Side-chain swaps in a minibinder against a DUF4286 protein

The starting design is a helical minibinder of 92 residues that sits against the strands, loops and one helix of a DUF4286 domain-containing protein from Bacteroidota. All structures and binding changes here are computed predictions, not laboratory observations.

Target: MIIYNVTTKITNNIHDRWLQWIKEEHIPEVMDTGLFHDFRMCRLLEQDDKEGPTYVIQYYTDTLENYHTYLQEHAPELRQKSYEQFGNQFVAFRTVMQVV

Starting binder: SSKGEFDVEEVEEILEEIAEKQPDSDLLEQVRHFLENNGNDAEELEKLMELRLNLREDILEKRGDEGAPREFDEEDVEWIKRILEVVRRARQ

A model of the two together, with the target as the first chain:
Amino acid sequence: MIIYNVTTKITNNIHDRWLQWIKEEHIPEVMDTGLFHDFRMCRLLEQDDKEGPTYVIQYYTDTLENYHTYLQEHAPELRQKSYEQFGNQFVAFRTVMQVV
Amino acid sequence: SSKGEFDVEEVEEILEEIAEKQPDSDLLEQVRHFLENNGNDAEELEKLMELRLNLREDILEKRGDEGAPREFDEEDVEWIKRILEVVRRARQ
């Protein structure tokens, strides 16, 4: 099993709007690609949140090939939508992991 | 350059180096977006770069040194510091 892990720090002034958008629009769009069969979203606790909170979204798939298809065919468009909505009010860090 | 406005050419030279080594870097993409939409505001670019460093600290505290992804490896930190040097100089 492969996990596409996205860790995102967002500024305080966009928090409520981003949280609504991520849950109602972005995550559904990622899932609608058909390349991931499940997801989990968490907030990181015990962080320096002065500038804003940090969230982790994990998308689950069976193969590394599905992840690479997502990166090549979907990720650029979906990331551009994030920049259009929120500009420079967030930063993200992306990892791919295998369940062992 | 006027106070509070960084020299765009200095930042673009750093971005060219990033593009040669990591053309799909999130740092590269975000700073390019900044330049296109925010111009040369030193305070705003400084805030963005500090936000990226803060995210890296959050990740390292939770994961340790195990296989940092390409976007947050040691080269990314050095590029962020170089950008910060340019913008902080513009603010003095």
């Amino acid at each position: 099993m492969i996990i596409y892990n996205v860790t995102t720090k967002i500024t305080n002034n966009i928090h409520d709007r981003w949280l609504q958008w991520i849950k109602e629009e972005h995550i559904p769009e990622v899932m609608d690609t058909g390349l991931f069969h499940d997801f989990r979203m968490c907030r990181l606790l015990e962080q320096d949140d002065k500038e804003g909170p940090t969230y982790v979204i994990q998308y689950y798939t069976d193969t590394l090939e599905n992840y690479h298809t997502y990166l090549q065919e979907h990720a650029p468009e979906l990331r551009q939508k994030s920049y259009e909505q929120f500009g420079n009010q967030f930063v993200a860090f992306r990892t791919v992991m295998q369940v062992v | 350059s006027s106070k509070g406005e960084f020299d765009v050419e200095e930042v673009e030279e750093i971005l060219e180096e990033i593009a040669e080594k990591q053309p799909d870097s999130d740092l590269l993409e975000q700073v390019r977006h900044f330049l296109e939409n925010n111009g040369n505001d030193a305070e705003e670019l400084e805030k963005l770069m500090e936000l990226r460093l803060n995210l890296r600290e959050d990740i390292l505290e939770k994961r340790g040194d195990e296989g940092a992804p390409r976007e947050f490896d040691e080269e990314d930190v050095e590029w962020i510091k170089r950008i910060l040097e340019v913008v902080r100089r513009a603010r003095q």

The binder's second helix meets target Tyr83, Asn88 and Arg94, while its third lies across the strands bearing target Lys9, Val91 and Phe93. Each step alters the baseline, the best design so far, and its swaps are kept only if they improve on it.

Step 1. Binder Asp26 forms a salt bridge with target Arg94, Asn54 hydrogen-bonds to target Lys9, and Arg63 has no steady partner. What follows from swapping aspartate 26 to arginine, asparagine 54 to tyrosine and arginine 63 to phenylalanine?

Prediction: Computed binding goes down, and no reliable pose emerges. Repulsion between the new arginine and target Arg94 may contribute, but the swaps cannot be separated.

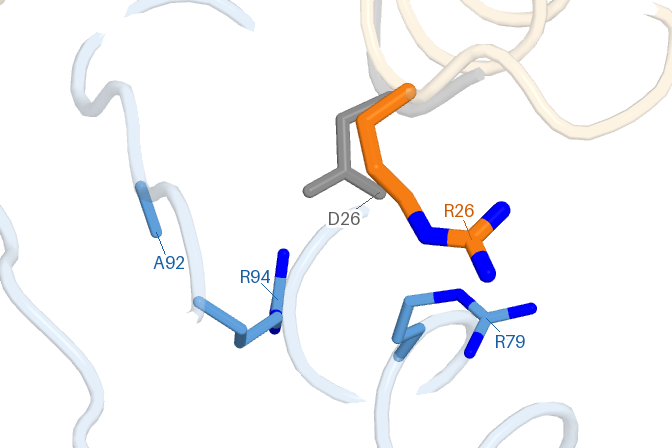
Aspartate 26 to arginine near target Arg79 and Arg94, with the old side chain gray, the new one orange and target residues blue. Each close-up shows one of several predicted models, with close polar atoms joined by dashes; only those that persist from model to model count as bonds in the text.

Step 2. Binder Leu48 rests against target Asn88. How does leucine 48 to serine fare?

Prediction: The score is about level, so the baseline stays. Serine only grazes target Asn88 and Val91, suggesting that leucine's bulk is dispensable here.

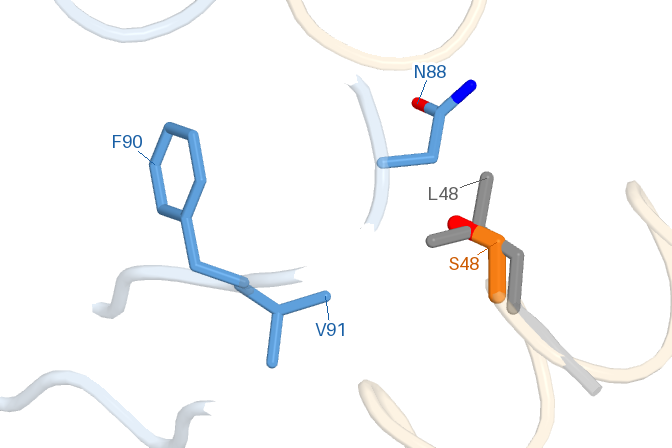
Leucine 48 to serine beside target Asn88, Phe90 and Val91.

Step 3. Binder Leu51 nestles among target Lys9, Glu51, Phe90 and Val91. What does leucine 51 to glutamate do?

Prediction: It comes out far behind, with no dependable placement. A carboxylate is probably costly to bury beside hydrophobic residues and the target's own glutamate.

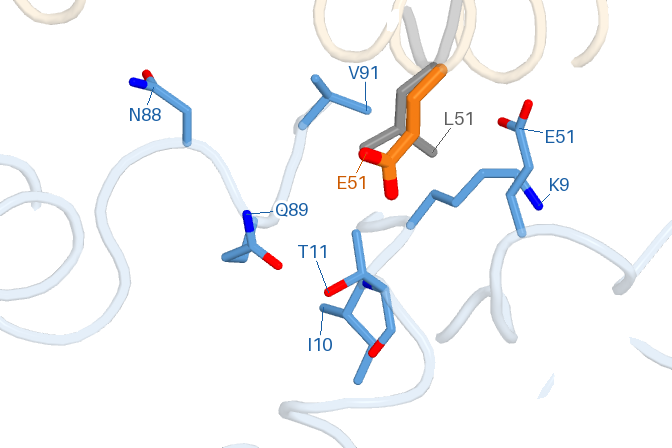
Leucine 51 to glutamate, overlaid on the baseline pose, near target Lys9, Glu51 and Val91.

Step 4. Back beside target Asn88, what about binder leucine 48 to glutamate?

Prediction: The swap is predicted to weaken binding, and the pose becomes uncertain. Since serine is tolerated, the likely trouble is charge rather than polarity alone.

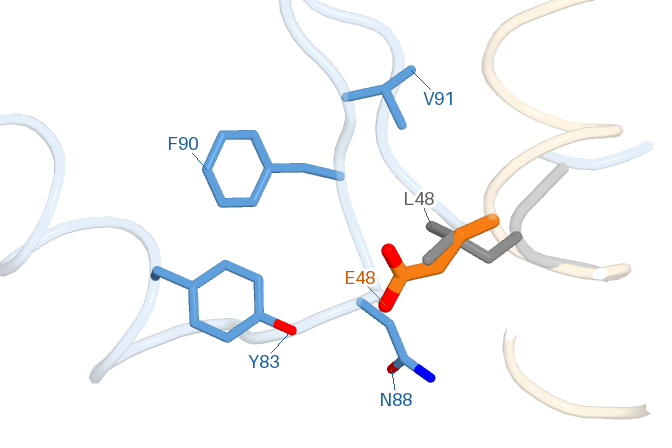
Leucine 48 to glutamate near target Asn88 and Val91.

Step 5. Binder Gln30 touches target Tyr83 and hydrogen-bonds to the backbone of target Phe90. How does glutamine 30 to valine compare?

Prediction: It is far inferior by the score and finds no settled position. Valine is short and lacks a hydrogen-bonding side chain, which may explain the loss.

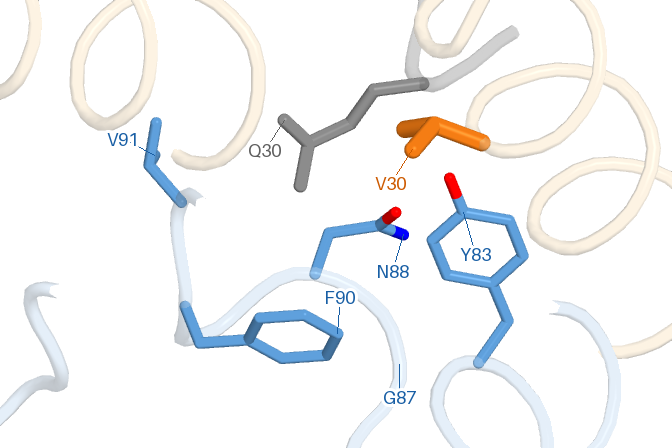
Glutamine 30 to valine beside target Tyr83 and Phe90.

Step 6. Binder Asp26 pairs with target Arg94, while binder Leu51 and Asn54 both touch target Lys9. What comes of aspartate 26 to leucine, leucine 51 to aspartate and asparagine 54 to alanine?

Prediction: Computed binding drops steeply, leaving no trustworthy pose. An acid at position 51 is again a suspect, though removing the two polar side chains may also matter.

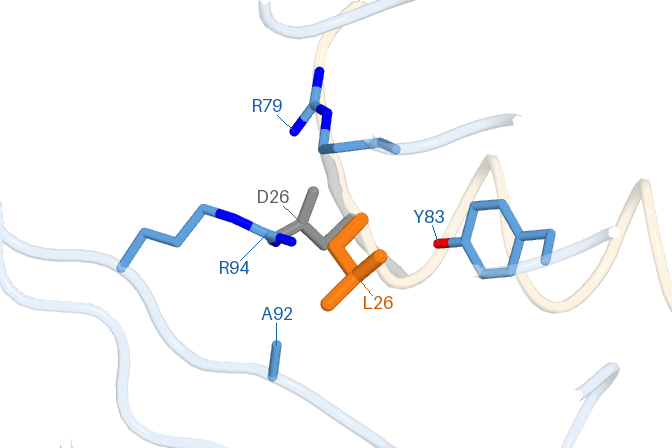
Aspartate 26 to leucine, overlaid on the baseline pose, near target Arg79 and Arg94.

Step 7. Binder Lys62 brushes target Glu46 and Gln47. What is the effect of lysine 62 to tyrosine?

Prediction: This design comes out ahead and becomes the baseline. The ring lies against target Leu44, plausibly adding hydrophobic contact, and binder Glu29 gains a salt bridge to target Arg94.

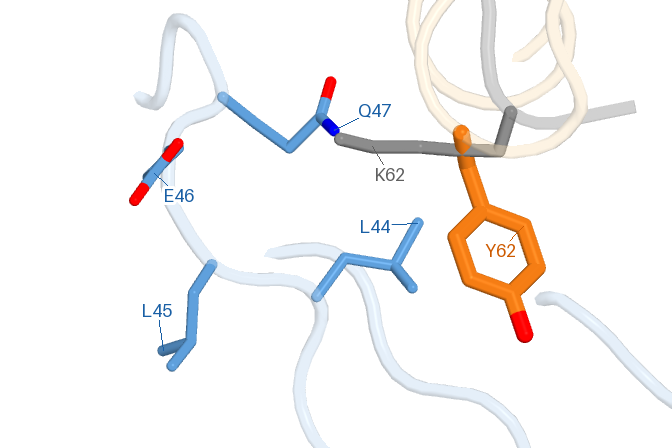
Lysine 62 to tyrosine near target Leu44, Glu46 and Gln47.

Step 8. Binder Asp26 holds target Arg94 by side chain and backbone, and binder Leu51 and Leu55 cover target Lys9 and Val91. What about aspartate 26 to tryptophan, leucine 51 to tyrosine and leucine 55 to glutamine?

Prediction: Together they are predicted to weaken binding greatly, and no clear pose results. Lost charge pairing, crowding and buried polarity are all possible causes.

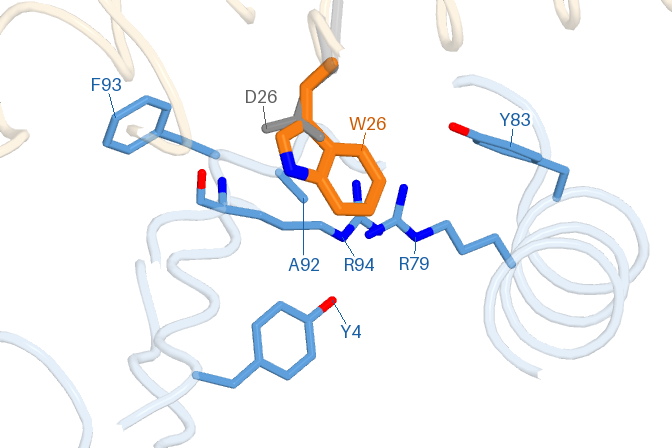
Aspartate 26 to tryptophan, overlaid on the baseline pose, near target Phe93 and Arg94.

Step 9. Binder Gly67, in a loop, makes no lasting target contact. How does glycine 67 to phenylalanine fare?

Prediction: It is inferior by the score. The ring reaches target Ile3 and Met97, but binder Glu29 loses its bridge to target Arg94. The loop may need glycine's flexibility.

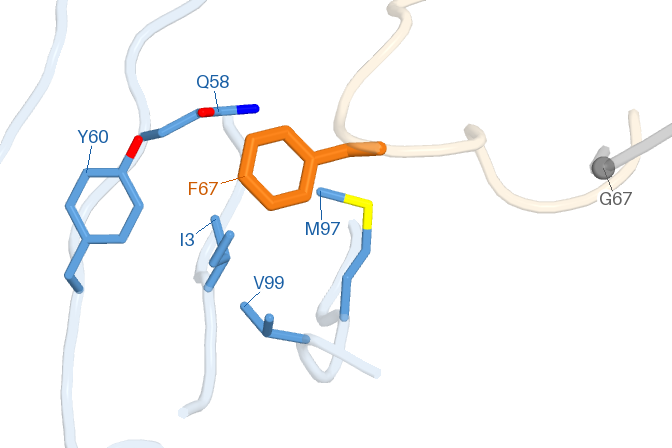
Glycine 67 to phenylalanine near target Ile3 and Met97, with the old binder overlaid on the new pose.

Step 10. Binder Ile59 sits against target Thr7 and Phe93. What does isoleucine 59 to phenylalanine do?

Prediction: Computed binding goes down. The ring keeps both partners, yet binder Glu29 loses its bonds to target Tyr83 and Arg94, perhaps because the extra bulk shifts the binder.

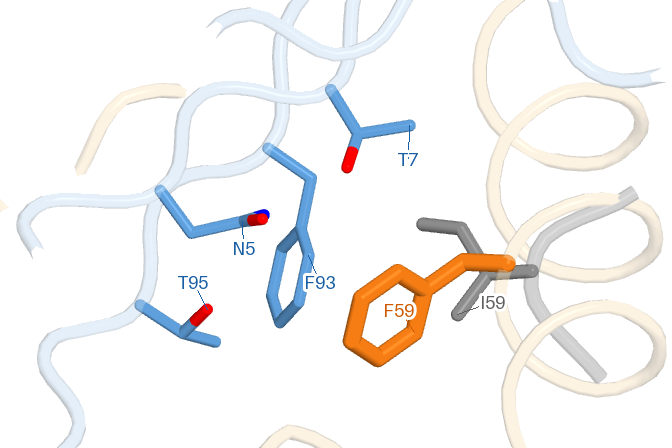
Isoleucine 59 to phenylalanine beside target Thr7 and Phe93.

Step 11. Binder Arg52 touches target Val91 and hydrogen-bonds to the backbone of target Ala92. What follows from arginine 52 to alanine?

Prediction: The swap is predicted to strengthen binding and joins Tyr62 in the baseline. Alanine just skims target Val91, which binder Leu48 now contacts. A smaller side chain may let the helix settle better.

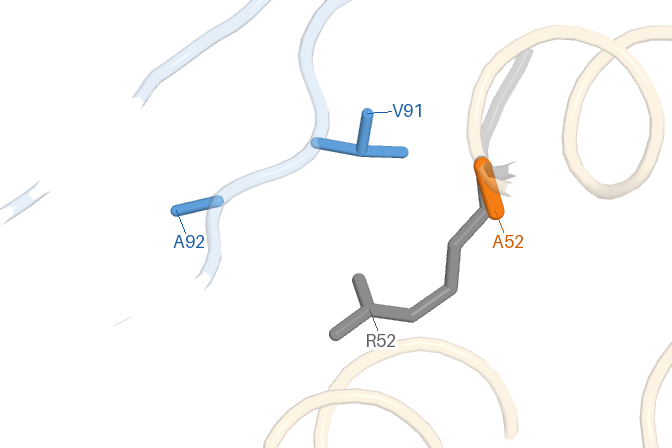
Arginine 52 to alanine beside target Val91 and Ala92.

Step 12. In this baseline, binder Gln30 leans on target Val91. How does glutamine 30 to phenylalanine compare?

Prediction: It comes out behind, despite touching target Tyr83, Phe90, Val91 and Ala92. These contacts do not explain the loss, but the valine result also points to a preference for polarity here.

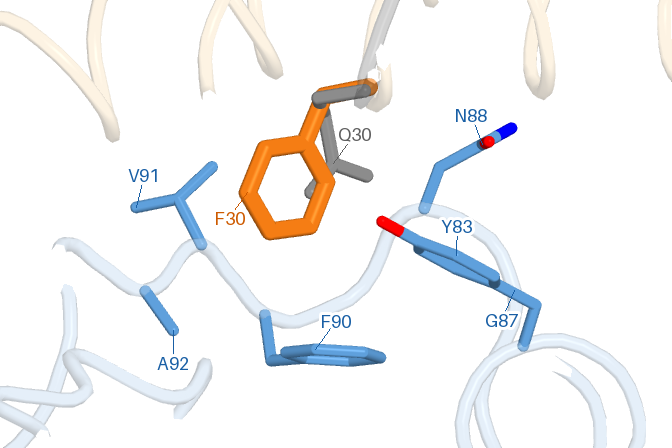
Glutamine 30 to phenylalanine among target Tyr83, Phe90, Val91 and Ala92.

Step 13. Binder Glu29 bridges target Arg79 and Arg94 and hydrogen-bonds to target Tyr83. Binder Arg56 grazes target Phe93, and Tyr62 meets target Leu44. What about glutamate 29 to serine, arginine 56 to leucine and tyrosine 62 to lysine?

Prediction: Computed binding falls sharply. With no reliable pose and three swaps at once, the cause remains open.

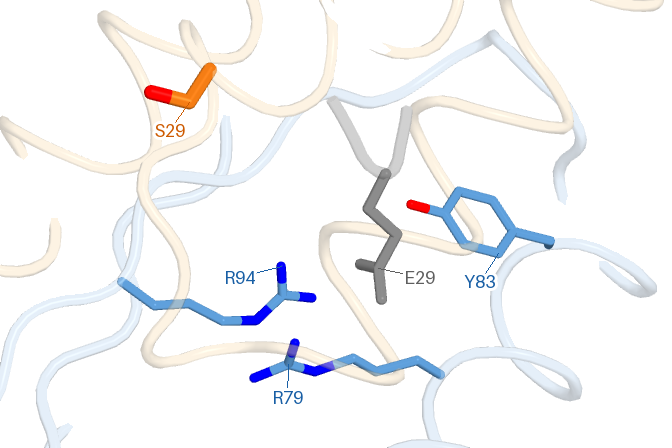
Glutamate 29 to serine, overlaid on the baseline pose, near target Arg79, Tyr83 and Arg94.

Step 14. Binder Glu29 and Tyr62 have those same partners, and Ile59 touches target Thr7 and Phe93. What comes of glutamate 29 to tyrosine, isoleucine 59 to histidine and tyrosine 62 to threonine?

Prediction: The design is far inferior by the score. Binder Tyr29 contacts target Arg79, Gln80 and Tyr83, His59 retains only target Phe93, and Thr62 hydrogen-bonds to target Gln47. New polar contacts may not repay the lost packing.

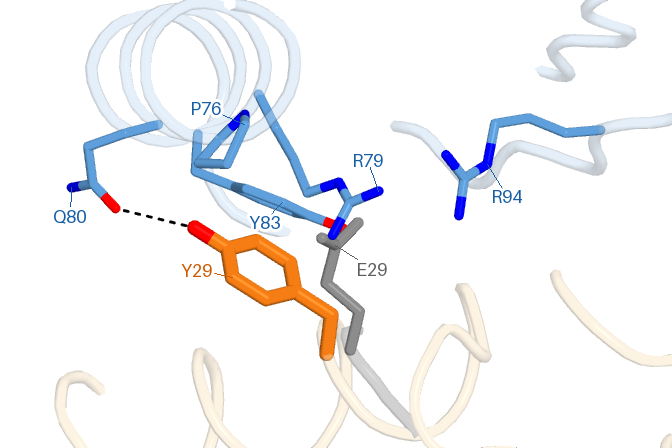
Glutamate 29 to tyrosine near target Arg79, Gln80 and Tyr83.

Step 15. Binder Glu29 still bridges the two target arginines, Tyr62 meets target Leu44, and Asp73, in the fourth helix, has no steady partner. What about glutamate 29 to alanine, tyrosine 62 to lysine and aspartate 73 to leucine?

Prediction: Computed binding goes up, and all three swaps enter the baseline. Binder Ala29 touches target Arg79 and Tyr83, Lys62 brushes the target loop around Gln47, and Leu73 reaches target Phe93. Covering that ring may help, though no swap is isolated. Losing Glu29 and Tyr62 is tolerable here, which casts some suspicion on Leu56 in step 13.

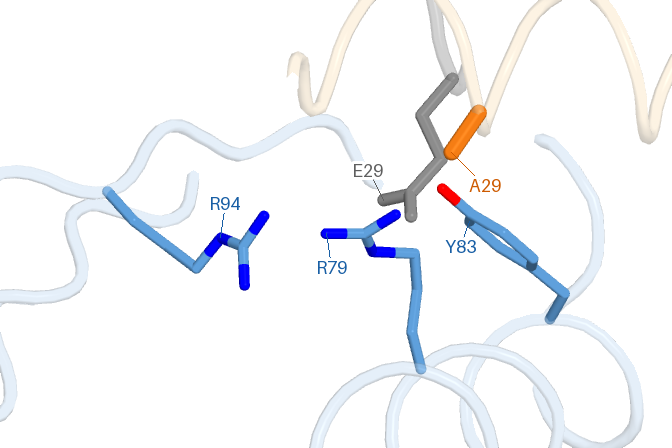
Glutamate 29 to alanine near target Arg79, Tyr83 and Arg94.

Step 16. Binder Asp58 lies against target Gln47 and Asp48, hydrogen-bonding to the latter's backbone. What does aspartate 58 to serine do?

Prediction: Computed binding is essentially unchanged, so aspartate stays. Serine keeps the backbone bond and adds one to target Gln47, suggesting that charge is unnecessary here.

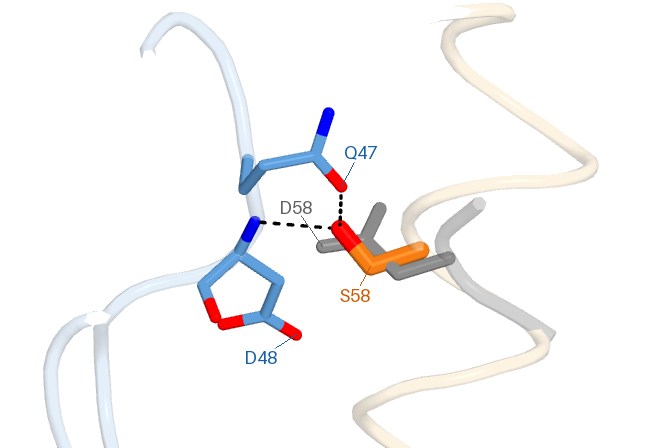
Aspartate 58 to serine beside target Gln47 and Asp48.

The best design is that of step 15, far ahead of the start in the prediction and with a confidently modelled interface. It carries glutamate 29 to alanine, arginine 52 to alanine and aspartate 73 to leucine, with position 62 back at lysine.

Final binder: SSKGEFDVEEVEEILEEIAEKQPDSDLLAQVRHFLENNGNDAEELEKLMELALNLREDILEKRGDEGAPREFLEEDVEWIKRILEVVRRARQ

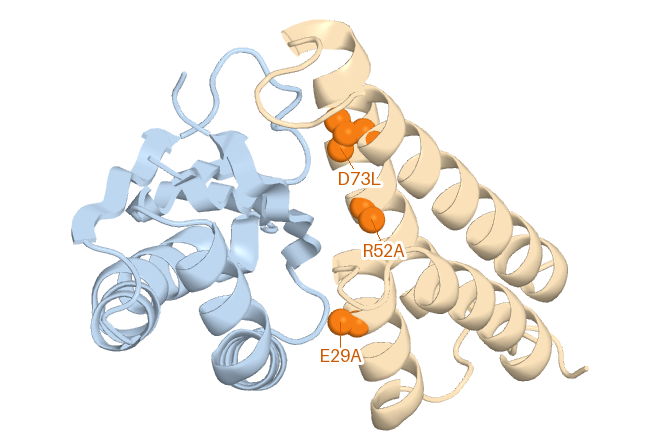
The final complex, with the target pale blue, the binder pale orange and side chains that differ from the start as orange spheres.

The predictions favor hydrophobic cover for the target's strands: binder Leu51 and Leu55 over target Lys9 and Val91, and binder Ile59, Phe72 and Leu73 around target Phe93. They also favor keeping polar anchors, with binder Gln30 at the backbone of target Phe90 and, on evidence from combined swaps only, binder Asp26 at target Arg94 and Arg56 at the backbone of target Ala92. Alanine suits binder position 52 and is acceptable at 29 in the final combination, while 48 and 58 tolerate serine. The predictions disfavor acids at 48 or 51, hydrophobic replacements at 30, and phenylalanine at 59 or 67, even where the larger side chain touches more of the target.